# Nanobody design against a RelE/ParE family toxin

The target is a type II toxin-antitoxin system RelE/ParE family toxin from a Flavobacteriales bacterium.

Target sequence: MAKAVRWTPQAIDSYIEVLAWLRKQWTAKEEQHFVEDVERTVRYIVKFPRGFRSAGHARLREAPIKPYNLLLYRIDPAAIVIIGLFDMRRHPKALRHLKRGWREK

Starting nanobody, numbered sequentially along the chain: QVQLVETGGGLVQAGGSLRLSCAASGRSFSLFAMAWFRQAPGTEREFVALINGYGTTDYADSVKGRFVISRDNDKNMAYLQMNSLKSEDTAIYYCGAAISSSDDPNSAEGSYAYWGQGTQVTVSS

Predicted starting complex, target first:
């Protein structure tokens, strides 16, 4: 039985920020391709929750989305919780801060 | 950051109609599935209708054939047309938003990250 997918408000904000940046640098077509890549990646995670590398906690994982984005997610008993989406070249400090905060919980 | 504001609630006689609106602020409205839930006093919030970012709709059985959900992505609006209203439809109606999926609609309350303040609908006999 497939797990439900839930996005935190923080993850949604980060996703919208990436899309806003893509629209400024590229075209609507590239933006749509990115949305499709995110959706495909989440669908894969639902099928294979532990298929991507650990992000330093047993239930915290990171999935790459080309070219330089990471999708952070948590595996809960009944849900896949999307925690954030980050461009590693533009926001490396925000990514490290989020990972550190999670580990201390 | 998404903020949602519901309007269009009010008092209406049984058999009447109302149209609820949900105005969304922020970018990327088309990324979201939009839904209506309702809550009567002493009950839990229950699913009413949803429309995902691809236009797919789903309805609770209690409202099928009477309610129609729609959206206008250019105006950042979702709508709930409520026809043939019954006293059992009396409730506070809430608009919710969640990241959309192309596969299945999501009727689970916990999947919605943003909620409006609600609008009262009262159906008198």
């Amino acid at each position: 039985m497939a797990k439900a997918v839930r996005w935190t408000p923080q993850a949604i904000d980060s996703y919208i920020e990436v899309l806003a940046w893509l629209r400024k640098q590229w075209t609507a077509k590239e933006e749509q391709h990115f949305v499709e890549d995110v959706e495909r990646t989440v669908r894969y995670i639902v099928k294979f929750p532990r298929g991507f590398r650990s992000a330093g906690h047993a239930r915290l994982r990171e999935a790459p989305i080309k070219p330089y984005n990471l999708l952070l997610y948590r595996i809960d008993p009944a849900a896949i919780v999307i925690i954030g989406l980050f461009d590693m070249r533009r926001h490396p400090k925000a990514l490290r801060h989020l990972k550190r905060g999670w580990r201390e919980k | 950051q998404v903020q949602l504001v519901e309007t269009g609630g009010g008092l209406v006689q049984a058999g009447g109609s109302l149209r609820l609106s949900c105005a969304a602020s922020g970018r990327s409205f088309s990324l979201f599935a939009m839904a209506w839930f309702r809550q009567a006093p002493g009950t839990e919030r229950e699913f009413v209708a949803l429309i995902n970012g691809y236009g797919t709709t789903d309805y609770a059985d209690s409202v099928k054939g009477r309610f129609v959900i729609s959206r206008d992505n250019d105006k950042n609006m979702a709508y709930l047309q409520m026809n043939s209203l019954k006293s059992e439809d009396t409730a506070i109606y809430y608009c919710g938003a969640a990241i959309s999926s192309s596969d299945d609609p999501n009727s689970a309350e916990g999947s919605y990250a943003y909620w409006g303040q609600g609008t009262q609908v009262t159906v008198s006999s």

All structures and binding changes here are computed predictions, unconfirmed by measurement.

## Trial 1

Problem: Should I prioritize S111P + Y114E over the template (the best design so far, here the starting nanobody)?

Solution: No; predicted binding falls sharply, and no reliable pose emerges. In the template's CDR3, S111 grazes target V5 and R6, while Y114 rests against target I12. Glutamate may suit that nonpolar neighbor poorly, and proline may constrain the loop.

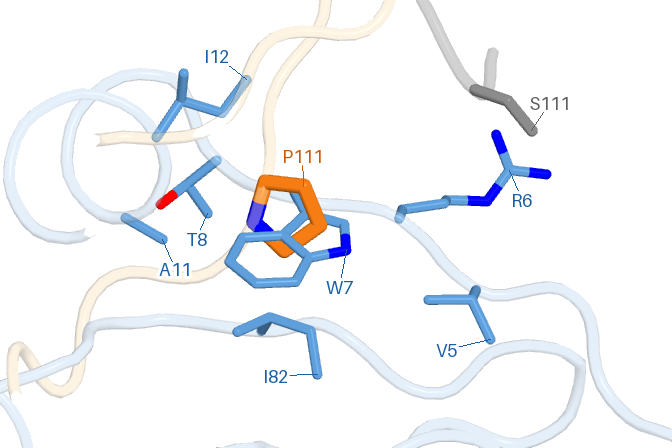
S111P overlaid on the earlier pose near target V5 and R6, with the old side chain gray, the new one orange and target residues blue. Only one of the repeated predictions is pictured each time, with dashes for its possible hydrogen bonds; the text follows the consensus of the predictions, so the two can differ.

## Trial 2

Problem: How does M34I + S101L + D103S alter the interaction with the target?

Solution: It is predicted to weaken. In CDR3, L101 gains nonpolar contact with target V5 and V42, but S103 cannot keep aspartate's salt bridge to target R43. That loss may outweigh the gain. CDR1 position 34 makes no steady contact either way.

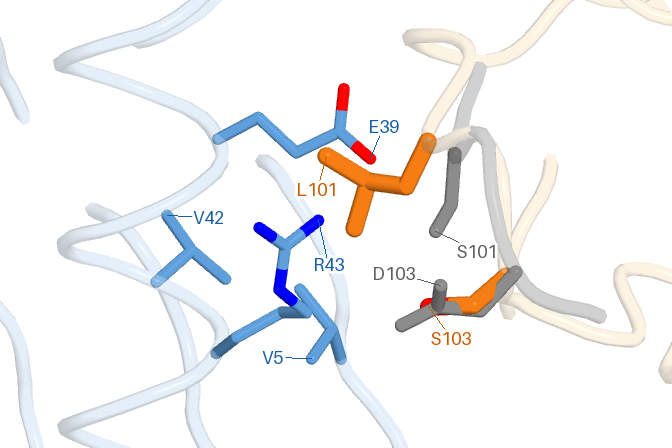
S101L + D103S with target V5, E39, V42 and R43.

## Trial 3

Problem: Does D103E + G110W + Y114W outperform the template?

Solution: No; it is predicted to do far worse, with no dependable pose. All three CDR3 side chains grow. Glutamate keeps the charge that pairs with target R43, but the tryptophans may crowd target R6, beside binder G110, or target I12, beside binder Y114.

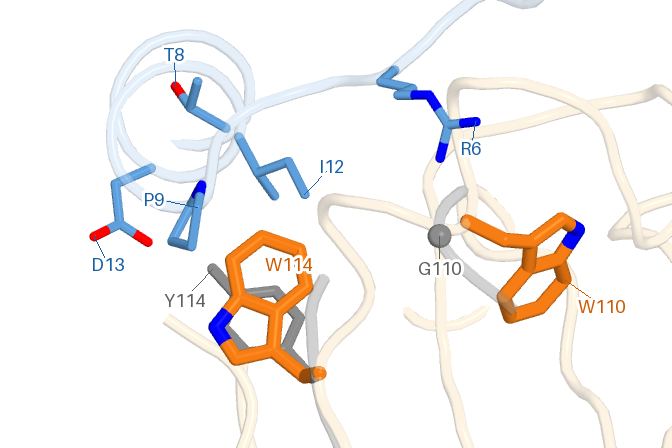
Y114W + G110W overlaid on the earlier pose near target R6 and I12.

## Trial 4

Problem: Is S102K + S111D worth prioritizing?

Solution: Yes; predicted binding rises, and this becomes the template. D111 turns a glancing contact into a salt bridge with R6 on the target's strand. K102 gives up serine's hydrogen bonds to target E39 and R43 and only brushes R43. The new charge pair plausibly explains the gain, though neither swap is tried alone.

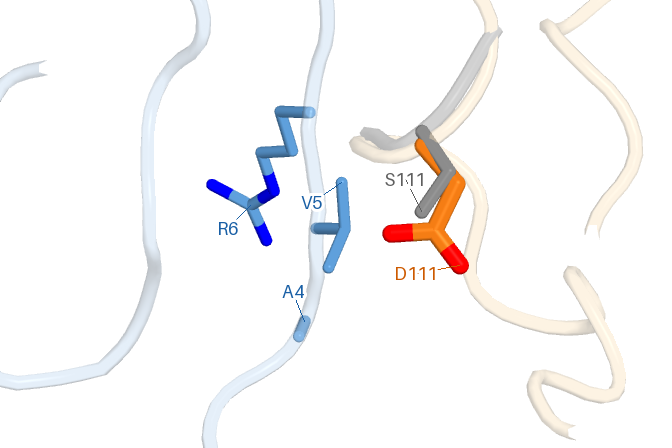
S111D with target A4, V5 and R6.

## Trial 5

Problem: What does F32M + K102Y + D104S do to the interaction?

Solution: The modelled interaction is diminished. In CDR1, F32 lies against target I12 and I16, which methionine only skims. Y102 gains contact with target R43, and position 104 stays peripheral. Losing the ring's fit against the target helix is a likely cost.

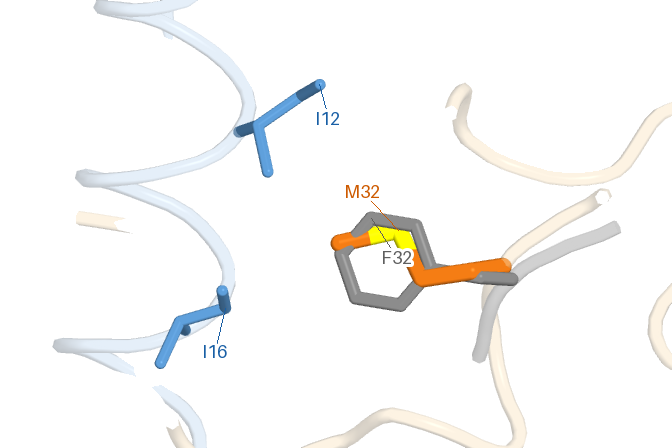
F32M with target I12 and I16.

## Trial 6

Problem: Is it correct that L31Y + F32R + I99V outperforms the template?

Solution: No; it is predicted to fall far short and has no trustworthy pose. The swaps disturb a hydrophobic cluster: binder L31 meets target Y15, L19 and V35, F32 meets target I12 and I16, and I99 meets target W7, I12 and Y15. Added bulk, added charge or a shortened side chain could each spoil it.

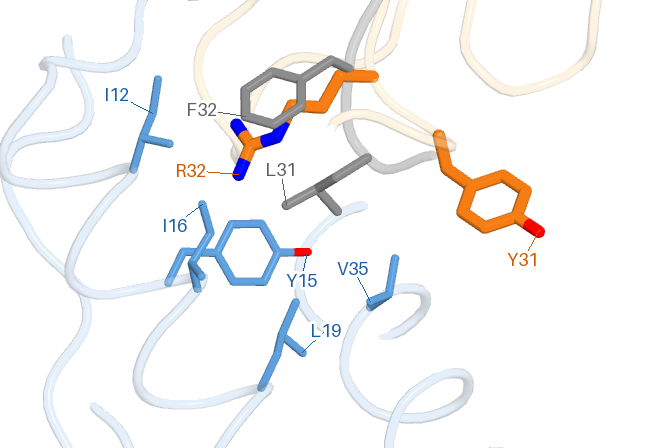
L31Y + F32R overlaid on the earlier pose near target I12, Y15, I16, L19 and V35.

## Trial 7

Problem: Should I prioritize I99E + D104G + Y114H?

Solution: No; expected binding drops steeply, and the pose is unresolved. E99 would bring a charge to hydrophobic target W7, I12 and Y15, probably a costly burial. Histidine also replaces a tyrosine that covers target P9 and I12 and hydrogen-bonds to target D13, while G104 may loosen the loop.

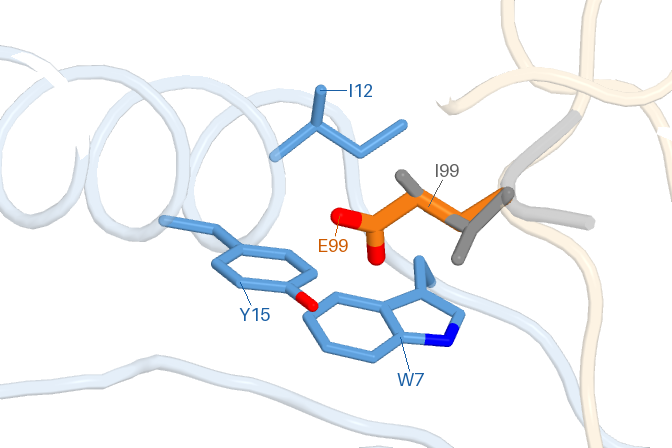
I99E overlaid on the earlier pose near target W7, I12 and Y15.

## Trial 8

Problem: How does L31M + D103N + A113P change the interaction?

Solution: It is predicted to weaken greatly, leaving the binder's placement uncertain. N103 lacks the charge for the salt bridge to target R43, and methionine replaces a branched leucine in the hydrophobic cluster. Proline may distort CDR3 where A113 skirts target W7, P9 and I12.

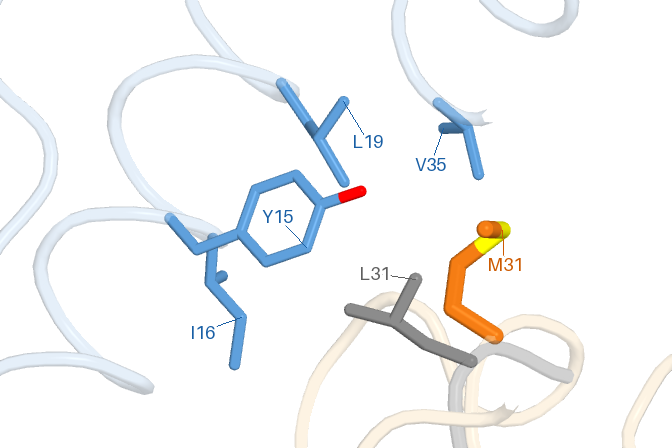
L31M with target Y15, I16, L19 and V35.

## Trial 9

Problem: Does S101A + K102S + D103N beat the template?

Solution: No; the prediction is far poorer, with no credible pose. S101 has no steady contact to lose, and S102 restores the starting residue. Suspicion falls on N103, which again removes the charge facing target R43, although it never appears alone.

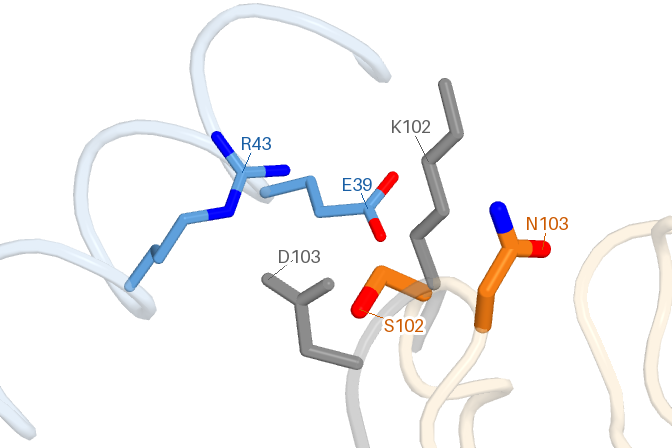
D103N + K102S overlaid on the earlier pose near target E39 and R43.

## Trial 10

Problem: Does S28R deserve priority?

Solution: Yes; computed binding rises, and this becomes the template. In CDR1, serine only grazes target I16 and L19. Arginine lies along both, hydrogen-bonds to the L19 backbone and forms a salt bridge with target E31. Its long stem and charged tip appear to suit a nonpolar patch with an acidic edge. The gain belongs to this swap, and comes despite binder Y114 losing its hydrogen bond to target D13.

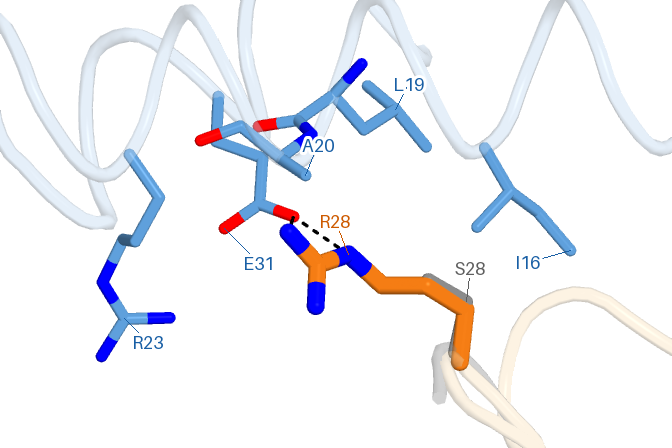
S28R with target I16, L19 and E31.

## Trial 11

Problem: State how F32Y + D103T alters the interaction.

Solution: It is greatly diminished in the prediction, and no pose is well supported. Y32 adds a hydroxyl near target I12 and I16. T103 replaces an aspartate that now only brushes target R43. These modest changes do not readily explain so large a fall.

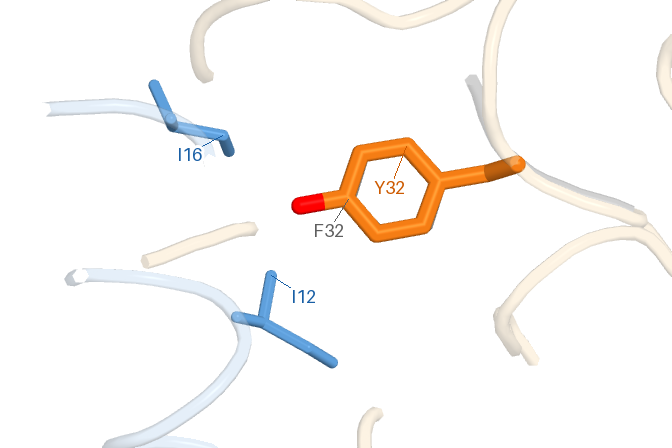
F32Y overlaid on the earlier pose near target I12 and I16.

## Trial 12

Problem: Is R28Y + Y54L + I99M an improvement on the template?

Solution: No; it is predicted to underperform. Y28 keeps contact with target I16 and L19 but trades the salt bridge to target E31 for a hydrogen bond. In CDR2, L54 loses tyrosine's hydrogen bond to target E39, while M99 keeps isoleucine's partners. Binder L31 also slips off target Y15 and L19. These losses seem to outweigh gains such as a salt bridge from binder K102 to target E39.

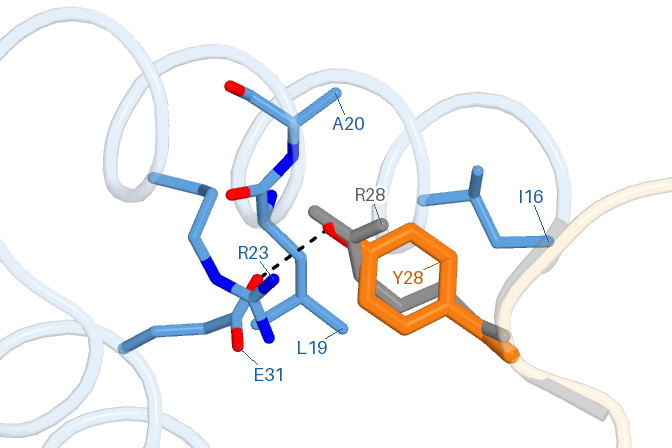
R28Y with target I16, L19, A20 and E31.

## Trial 13

Problem: Should I prioritize A98G?

Solution: No; predicted binding falls. Neither residue at this CDR3 position steadily touches the target, yet binder R27 loses target I16, L31 loses target L19, and G110 loses its backbone hydrogen bond to target R6. Alanine's methyl group may help hold the loops in place.

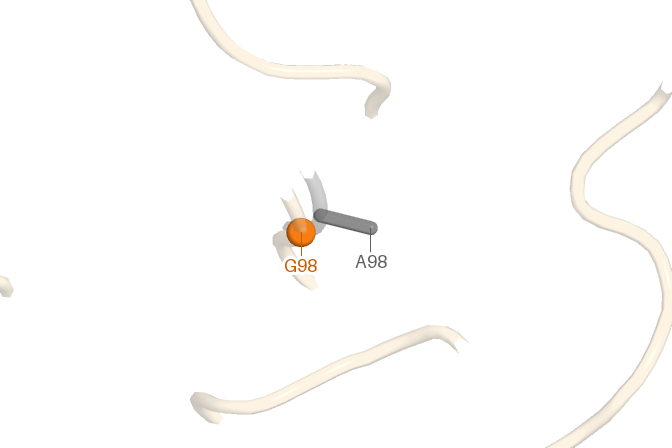
A98G, with no target residue close enough to draw.

## Trial 14

Problem: What effect does D58E have on the interaction?

Solution: The predicted interaction is essentially unaltered, so the template stays. This CDR2 position makes no steady target contact with either residue, and the swap preserves its charge.

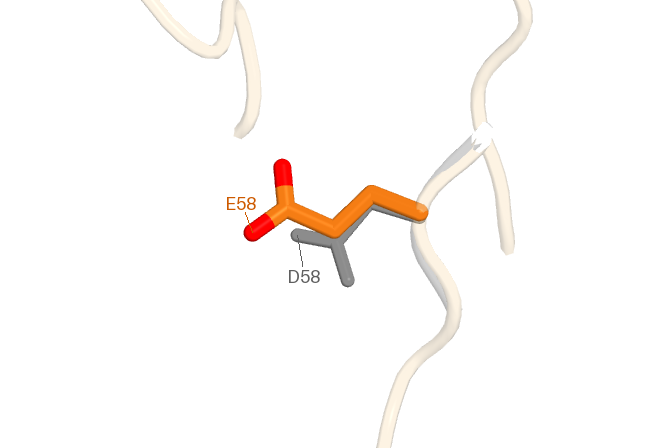
D58E, with no target residue close enough to draw.

## Trial 15

Problem: Does F32Y + A98G outperform the template?

Solution: No; predicted performance is on par, and the template stays. Y32 keeps target I12 and I16 and adds a hydrogen bond to target D13, while G98 grazes I12. The pose shifts, and binder R28 exchanges its salt bridge to target E31 for one to E17. Since A98G alone does worse, tyrosine appears to compensate here.

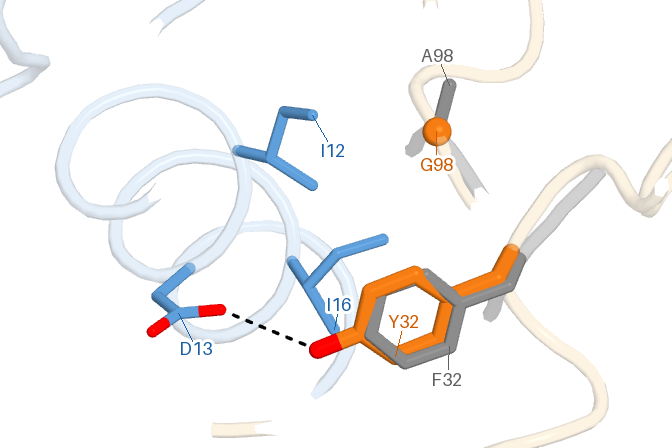
F32Y + A98G with target I12, D13 and I16, the old binder overlaid on the new pose.

## Trial 16

Problem: Would you prioritize S101H + D103T + S107Y?

Solution: Yes; predicted binding rises, and this becomes the template. Where serine has no steady contact, H101 nestles against target V5, W7, E39 and V42 and hydrogen-bonds to W7 and E39. T103 settles against target R43, and Y107 makes no steady contact. Binder K102 gains a backbone hydrogen bond to target E39 as Y54 loses its own bond there. A polar ring seems well suited to this mixed site, but histidine's share of the gain is not isolated.

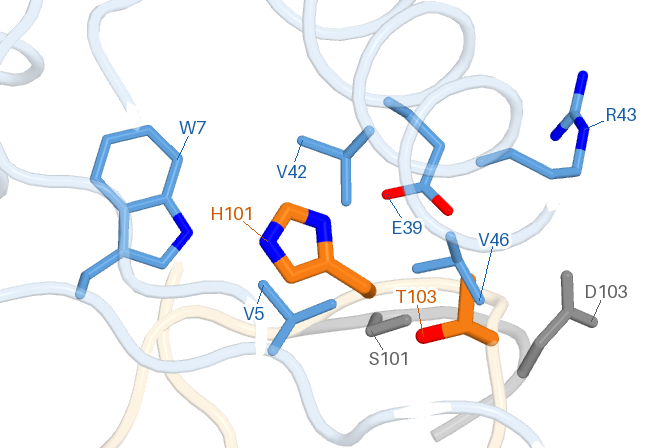
S101H + D103T with target V5, W7, E39, V42 and R43.

## Trial 17

Problem: How does R28K + L31Y + Y54L affect the interaction?

Solution: It is predicted to weaken sharply, with no convincing pose. Lysine keeps the charge facing target E31 but is shorter than arginine, and Y54 has little contact with target E39 left to lose. Y31 may be too bulky for target Y15, L19 and V35, which would also fit trial 6.

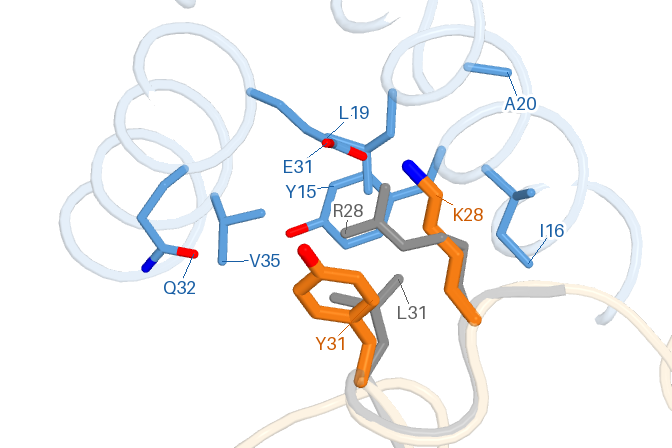
L31Y + R28K overlaid on the earlier pose near target Y15, L19, E31 and V35.

## Trial 18

Problem: Is it correct that F32L + Y54D + D111W outperforms the template?

Solution: No; its predicted binding is far weaker. L32 loses target I12 and I16, and D54 makes no steady contact. W111 leans on target R6 without a salt bridge, and binder G110 loses its backbone hydrogen bond there. New contacts from binder A113 and Y114 to target P9 and D13 apparently cannot compensate.

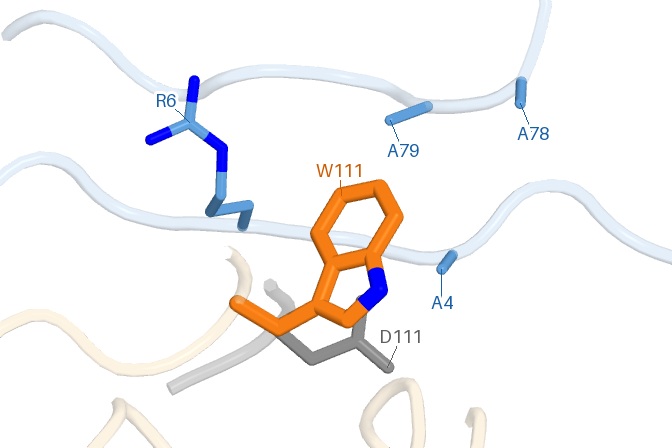
D111W with target A4 and R6.

## What this target wants

The best design comes from trial 16 and carries S28R + S101H + S102K + D103T + S107Y + S111D. It has a confidently modelled interface and is predicted to bind far better than the start.

Final sequence: QVQLVETGGGLVQAGGSLRLSCAASGRRFSLFAMAWFRQAPGTEREFVALINGYGTTDYADSVKGRFVISRDNDKNMAYLQMNSLKSEDTAIYYCGAAISHKTDPNYAEGDYAYWGQGTQVTVSS

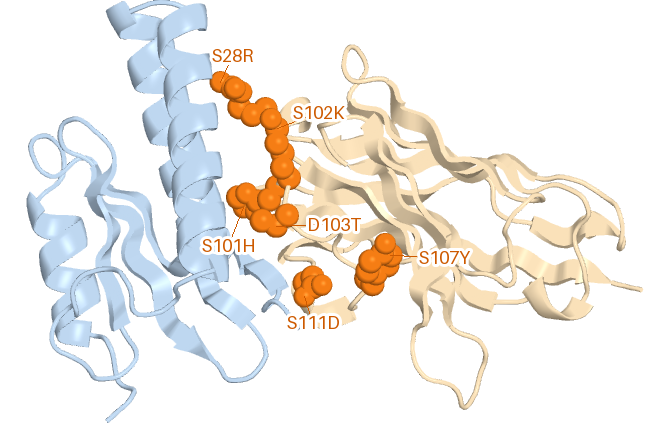
The final complex, with the target pale blue, the binder pale orange and side chains that differ from the start as orange spheres.

The predictions favor a hydrophobic center: binder L31, F32, I99 and Y114 covering target W7, P9, I12, Y15, I16, L19 and V35. Position 32 seems to want an aromatic ring, and every variant replacing L31, I99 or Y114 fares worse, though always alongside other swaps.

Around that center, they favor complementary polar groups: binder R28 reaching target E31, D111 and the G110 backbone holding target R6, and H101 and the K102 backbone meeting target E39. Binder T103 can serve against target R43 in this setting, so a salt bridge there is not essential.

They disfavor charges in the hydrophobic center, extra bulk at binder positions 31 and 110, prolines at 111 or 113, and glycine at 98 on its own. Of the retained swaps, only S28R shows its predicted benefit in isolation.